# Mutating a minibinder against a fungal START domain protein

A phenylalanine in a hydrophobic loop, two positions before a tryptophan, is the landmark of this site. The target is a Coenzyme Q-binding protein COQ10 START domain-containing protein from Agaricomycetes, and the binder is a 78-residue helical minibinder. All structures and outcomes here are model predictions, untested by experiment.

Target sequence: MSSGPPTPDSKSGWTLSTSQIIDAPVEKVWETLLDFPSYPEWNPFVRKQLVKDKSGRLADPQVISQGAVLDMTTHIPHTMDDTAKPTKAAATVTIVDNENHRVSWKYKFAFNWLLKSVRWQTVTATEDGKAKYESVETFTGLLVGATKSAVGDNLQKAFIAMGEALKARAEESS

Starting binder: MKEKYTEKELKEAVKEYIFMLENGSSSEELFEQLNKIFDYIDEIEEQIAEEGSEEELEKFEERVENYAELIQKYVEKR

Predicted structure:
Amino acid sequence: MSSGPPTPDSKSGWTLSTSQIIDAPVEKVWETLLDFPSYPEWNPFVRKQLVKDKSGRLADPQVISQGAVLDMTTHIPHTMDDTAKPTKAAATVTIVDNENHRVSWKYKFAFNWLLKSVRWQTVTATEDGKAKYESVETFTGLLVGATKSAVGDNLQKAFIAMGEALKARAEESS
Amino acid sequence: MKEKYTEKELKEAVKEYIFMLENGSSSEELFEQLNKIFDYIDEIEEQIAEEGSEEELEKFEERVENYAELIQKYVEKR
């Protein structure tokens, strides 16, 4: 089944979202978002994002594909200061839709009934030739409440900071 | 080989998390401890999947559910 854009649904879970209007072409924003090797230069939330194949080997080139594993080094709270203690995460890529500029992945947890987390990122064209970046993450499972309580506002702030940094980066070279 | 974790360590990590909730630990400290609990669960599940039985895994899942319900009870009290 082809997945379309996610419909936010808070009935059984917790959804975080952010958006940015970016004064750059959609293709430029998309290319910037997927240029994971450059993340340490600009991204205060996701400091490093590595693409691995299903066998755990680093992909060469570092290009995202369905079924790949992403190893992430993040800062929550966000910061460009790499002396801060990182939060490591891993995810399996579920959707790479370069035609419609959509990407999605599911974070790794032992049991989906305990915690399941899925992130979507999309870039769409606006009427005036700009781009709209959106990031949505939906958490479900028995420990959603504990997770929400533990992260407080810091994950939402990190999402916003990433969006602002993507905007700044993409607009530099347009 | 990764260092193997025991369920005793998982249980102690859950108790510590509850203590931290009761004593007003910071959001960042709670998040770090919660991630540690998830790491223990993941590693123990892998050990049982590789070396144990389906019955052992099913019983582990039941205990994890009980740990999670206990955590949620204390989260809701705050």

The landmark, target F111, lies between the binder's second and third helices. Helix 2 also meets target I76, K85 and A150, while helix 3 runs past target W113 to L143 and A146. Mutations are always in the binder, and each design is compared with the baseline, the best design so far.

## Design 1: E28Y+E32Q

In helix 2, E28 rests on target P77 and E32 forms a salt bridge with target K85. When E28Y+E32Q is modeled, the complex is destabilized. Both new side chains only graze K85. Losing the charge pair is a plausible cause, though the P77 contact disappears too. The starting binder remains the baseline.

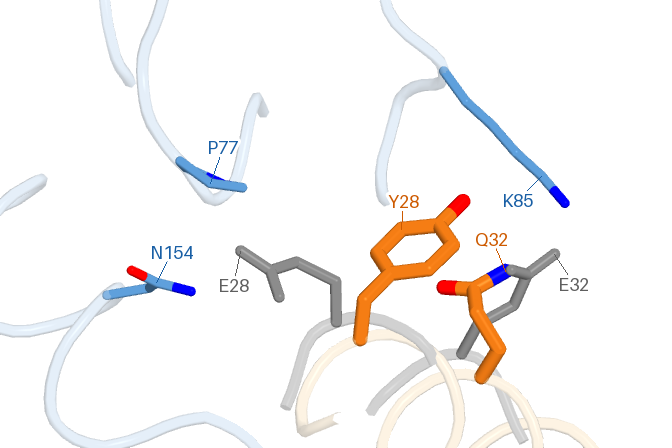
E28Y+E32Q beside target P77, K85 and N154, with old side chains gray, new ones orange and target residues blue. Here and below, any dashes link polar atoms that lie close in one sampled model; a bond that most other predictions lack is treated as absent in the text.

## Design 2: E45H+V75Y

E45 in helix 2 lies against target A110 and F111, and V75 near the end of helix 3 touches target A146. The model says E45H+V75Y strengthens the interface.

H45 keeps the same partners. Y75 covers target G145, A146 and S149 and hydrogen-bonds to the G145 backbone. Glycine leaves the backbone accessible, which may suit a broad ring with a hydroxyl. Elsewhere, binder E61 gains a hydrogen bond to target W113, while a few packing contacts along helix 2 lapse. Neither mutation is tested alone, and both enter the baseline.

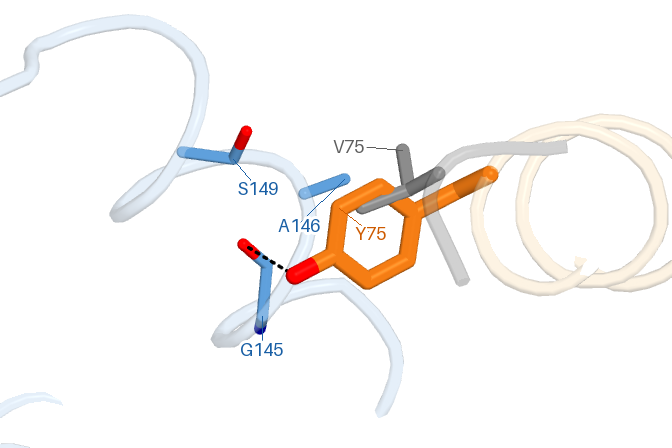
V75Y with target G145, A146 and S149.

## Design 3: S27W+N35E+I71L

S27 brushes target S149 and A150, N35 grazes target T87, and I71 in helix 3 packs against target L143. On assessment, the binder is predicted to underperform the baseline by a wide margin. The model cannot place it reliably, so there are no new contacts to read. Tryptophan may be too bulky so near the target helix, but either other mutation could be responsible.

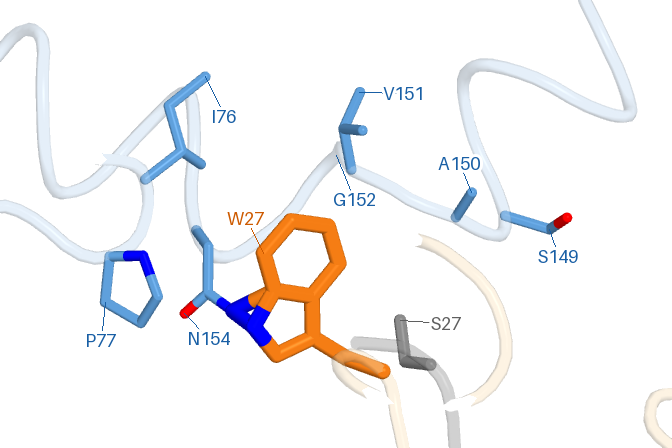
S27W near target I76, P77, A150 and N154.

## Design 4: S27N+N35V+D42N

S27 and N35 sit lightly at target S149/A150 and T87, respectively. D42, also in helix 2, touches target F109 and hydrogen-bonds to the target A110 backbone. The predicted effect of S27N+N35V+D42N on the complex is favorable.

N27 hydrogen-bonds to the S149 backbone and rests on A150, while V35 still only grazes T87. N42 keeps the A110 bond and adds one to the target K108 backbone. Unlike aspartate, asparagine can donate as well as accept hydrogen bonds, which probably suits this exposed backbone. The credit cannot be divided, and all three mutations join the baseline.

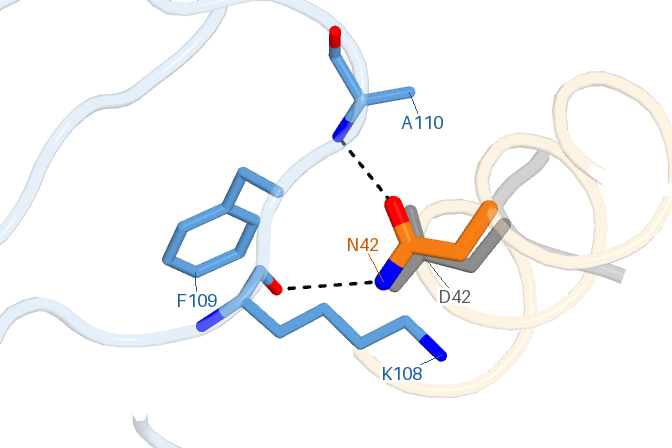
D42N with target K108, F109 and A110.

## Design 5: E54K+E69K

In helix 3, E54 has no lasting target contact and E69 skims target L142. When these charge reversals are modeled, the complex is essentially unaffected. The lysines are just as detached as the glutamates, which likely explains the indifference. The baseline stands.

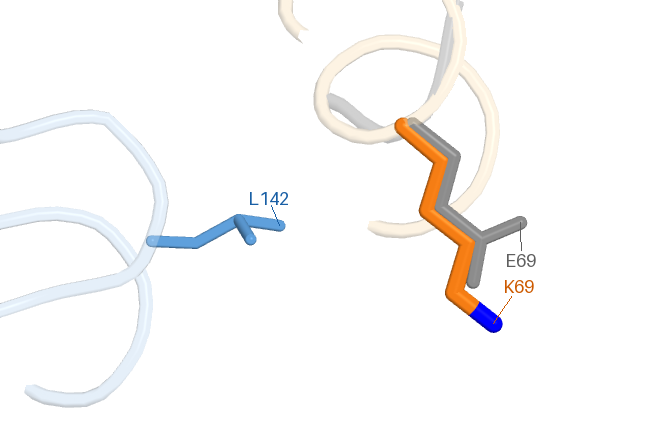
E69K beside target L142.

## Design 6: E61R+Y75K

E61 in helix 3 lies against target F111 and W113 and hydrogen-bonds to the latter. Y75 covers target G145, A146 and S149, bonding to the G145 backbone. The model says E61R+Y75K greatly weakens the interface.

R61 keeps only the packing on W113, and K75 keeps its neighbors but loses the hydrogen bond. Binder N27 and N42 also lose their bonds to target S149 and K108. Arginine cannot accept a hydrogen bond from the tryptophan NH, and lysine lacks a flat ring, so either mutation could contribute.

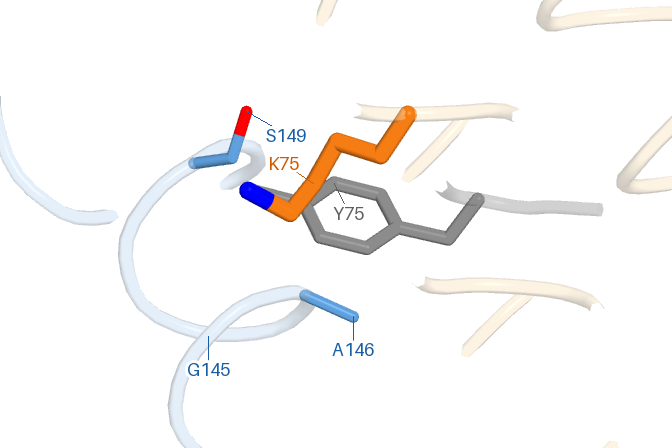
Y75K with target G145, A146 and S149.

## Design 7: F19S+E54K+E65Y

F19 in helix 1 and E54 make no steady contact with the target, while E65 in helix 3 leans on target W113. Assessed in the model, the binder performs like the baseline. S19 and K54 stay clear, and Y65 takes over the W113 contact, apparently offering no more than the glutamate does. None is kept.

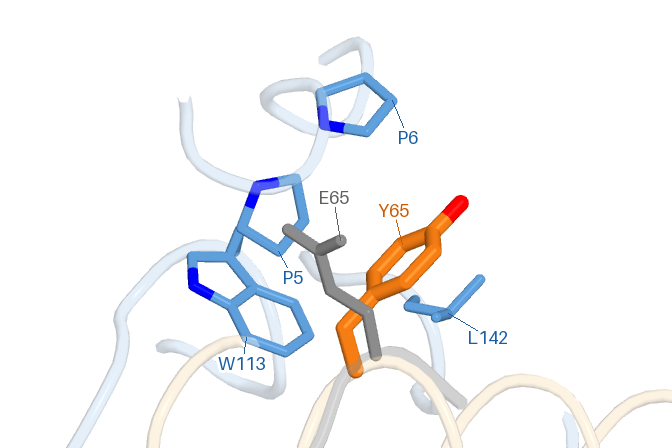
E65Y near target W113 and L142.

## Design 8: Q33V+Q47E+E69K

Q33 and Q47 in helix 2 lie outside the interface, and E69 grazes target L142. For Q33V+Q47E+E69K, no appreciable effect is predicted. The replacements engage the target no further. Binder E46 picks up packing on target K108, but such small shifts seem insufficient to displace the baseline.

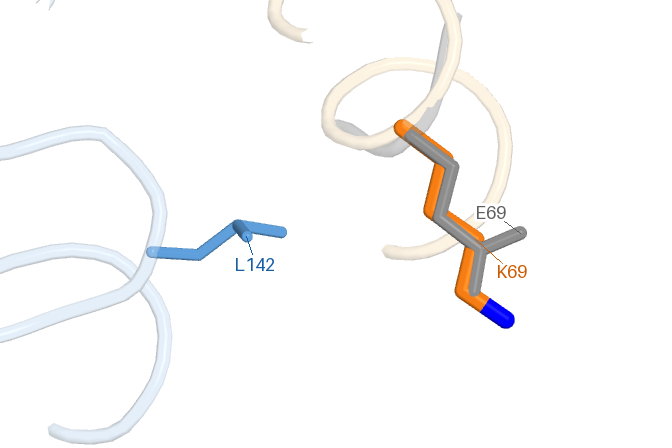
E69K next to target L142.

## Design 9: I41V+E56L

I41 in helix 2 touches target F111, and E56 in helix 3 has no regular partner on the target. When I41V+E56L is modeled, the complex is about as stable as before. V41 still reaches F111 and L56 stays uninvolved, suggesting that a shorter branched side chain suffices at 41. The baseline is retained.

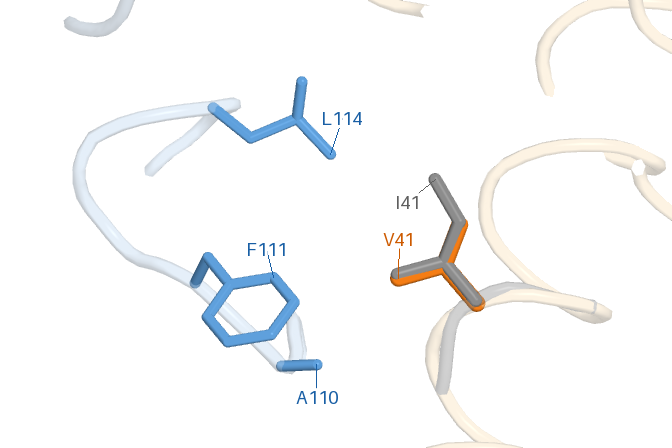
I41V with target A110, F111 and L114.

## Design 10: F38L+E46D

In helix 2, F38 sits among target F109, L114, L115 and L143, and E46 forms a salt bridge with target K108. The model says F38L+E46D leaves the interface about as strong, so the baseline stays.

D46 preserves the salt bridge. L38 holds F109 and L114 but no longer reaches L115 or L143, and binder I71 also loses L143. The contacts do not explain why this costs so little.

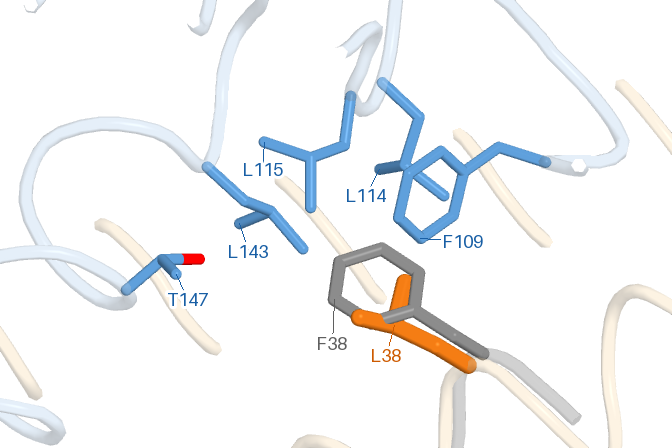
F38L among target F109, L114, L115, L143 and T147.

## Design 11: I44T+E65Y

I44 in helix 2 has no persistent target contact, and E65 rests on target W113. The assessment predicts performance level with the baseline. T44 remains uninvolved and Y65 again lies on W113, consistent with a tolerant position. Neither is adopted.

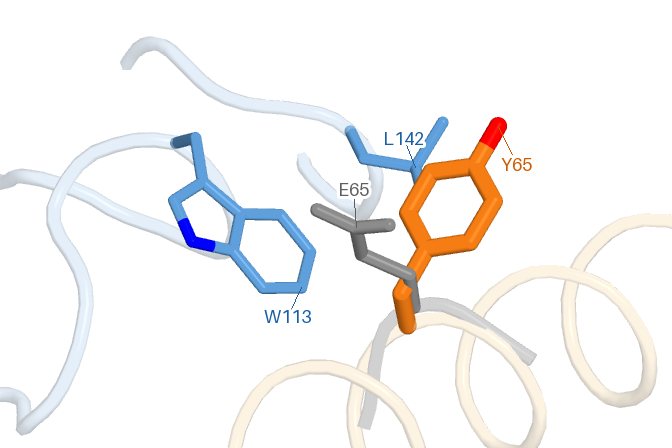
E65Y beside target W113 and L142.

## Design 12: Y40Q+E46D+K73A

Y40 in helix 2 and K73 in helix 3 do not engage the target, while E46 pairs with target K108. The computed effect of Y40Q+E46D+K73A is negligible, and the baseline holds. Q40 and A73 remain out of contact. D46 again keeps the salt bridge, probably because the flexible lysine accommodates either acid.

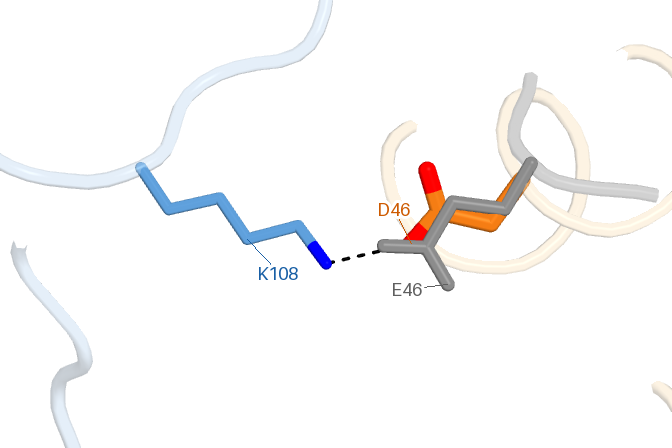
E46D with target K108.

## Design 13: Y17F+E65Y+A68Q

Y17 in helix 1 grazes target A146, and E65 touches target W113. A68 in helix 3 lightly meets target W113, L114, L142 and L143. When Y17F+E65Y+A68Q is modeled, stability is about unchanged.

F17 loses contact, Y65 adds L142, and Q68 packs against L114, L142 and L143. Binder Q72 gains a hydrogen bond to the L142 backbone, while Y75 loses its bond and packing with target G145. Gains and losses may cancel, and the baseline carries on.

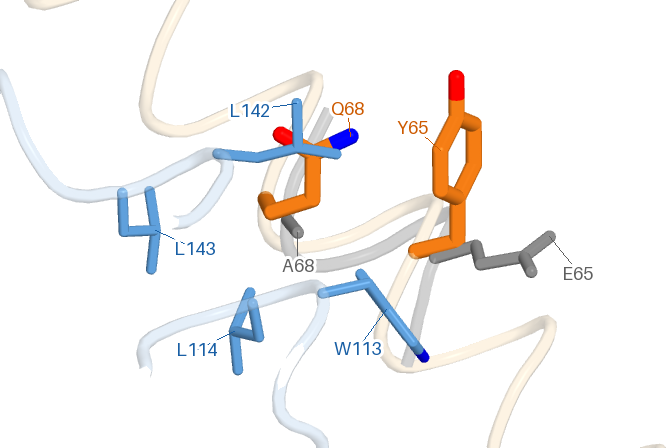
A68Q+E65Y with target W113, L114, L142 and L143.

## Design 14: F31M+E32I+A68L

F31 in helix 2 nestles among target I76, T87, A150 and V151. E32 pairs with target K85, and A68 skims the patch around target L143. The model says F31M+E32I+A68L severely weakens the interface, and it finds no dependable binding arrangement. Removing an aromatic anchor and the neighboring charge pair together is a likely cause, although L68 could also interfere.

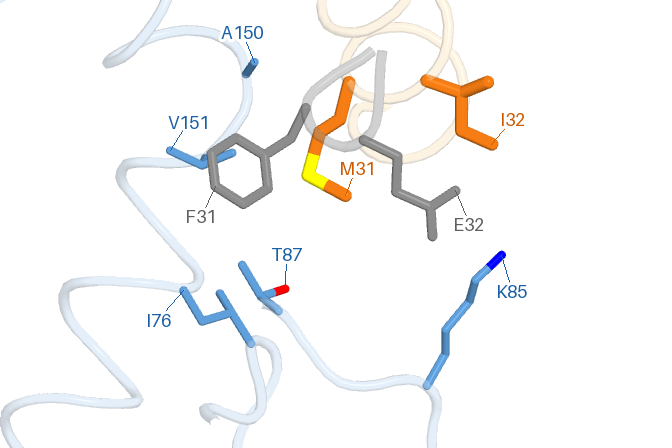
F31M+E32I with target I76, K85, T87, A150 and V151.

## Design 15: L30W+F31V+E61V

L30 in helix 2 brushes target A150, and F31 spans target I76, T87, A150 and V151. E61 contacts target F111 and hydrogen-bonds to target W113. Once assessed, the binder is predicted to fall far below the baseline.

The binder shifts on the target. W30 lies on target S149 and A150, V31 reaches only V151, and V61 retains just the W113 packing. Binder N27 loses its contacts with S149 and A150. Valine is probably too small to replace the ring at 31, though the other mutations may share the cost.

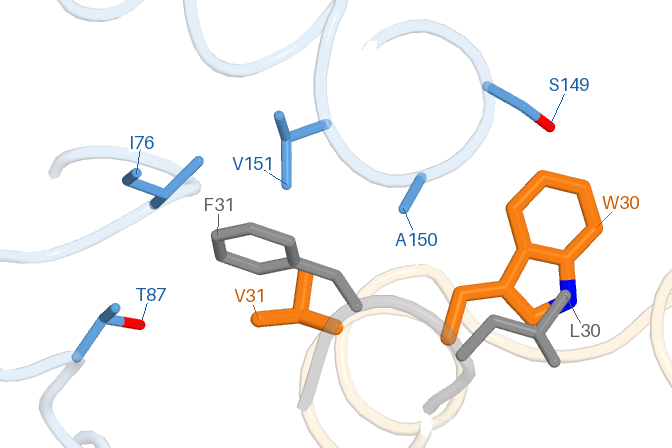
F31V+L30W with target I76, T87, S149, A150 and V151.

## The final design

Design 4 is the best overall, carrying S27N+N35V+D42N+E45H+V75Y. It is predicted to improve on the starting binder, and its interface is modeled with confidence.

Final binder: MKEKYTEKELKEAVKEYIFMLENGSSNEELFEQLVKIFDYINEIHEQIAEEGSEEELEKFEERVENYAELIQKYYEKR

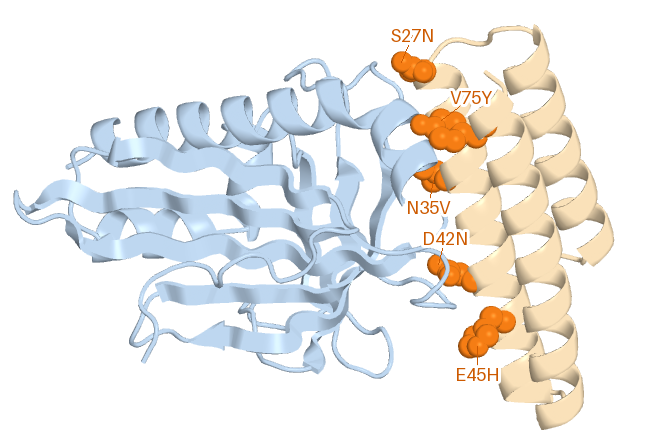
The final complex, with the target pale blue, the binder pale orange and side chains that differ from the start as orange spheres.

## What this target wants

The predictions favor a hydrophobic center on the binder. F31 fills the patch around target I76 and V151, F38 meets target F109 and L114, and I41, F60 and V64 surround target F111. Binder I71 covers target L143. Leucine at 38 and valine at 41 appear tolerated.

Around that center, they favor side chains that hydrogen-bond to target backbone: asparagine at binder positions 27 and 42 and tyrosine at 75, accompanied by histidine at 45 against the F111 loop. Acids suit position 32 opposite target K85, position 46 opposite target K108, and position 61 beside target W113.

The changes to avoid, as modeled, are replacing F31 or E61, removing the charge at 32, and introducing tryptophan at 27 or lysine at 75. Each occurs only alongside other mutations, so these warnings are inferences. Changes at 65, 69 or positions away from the interface bring little predicted benefit.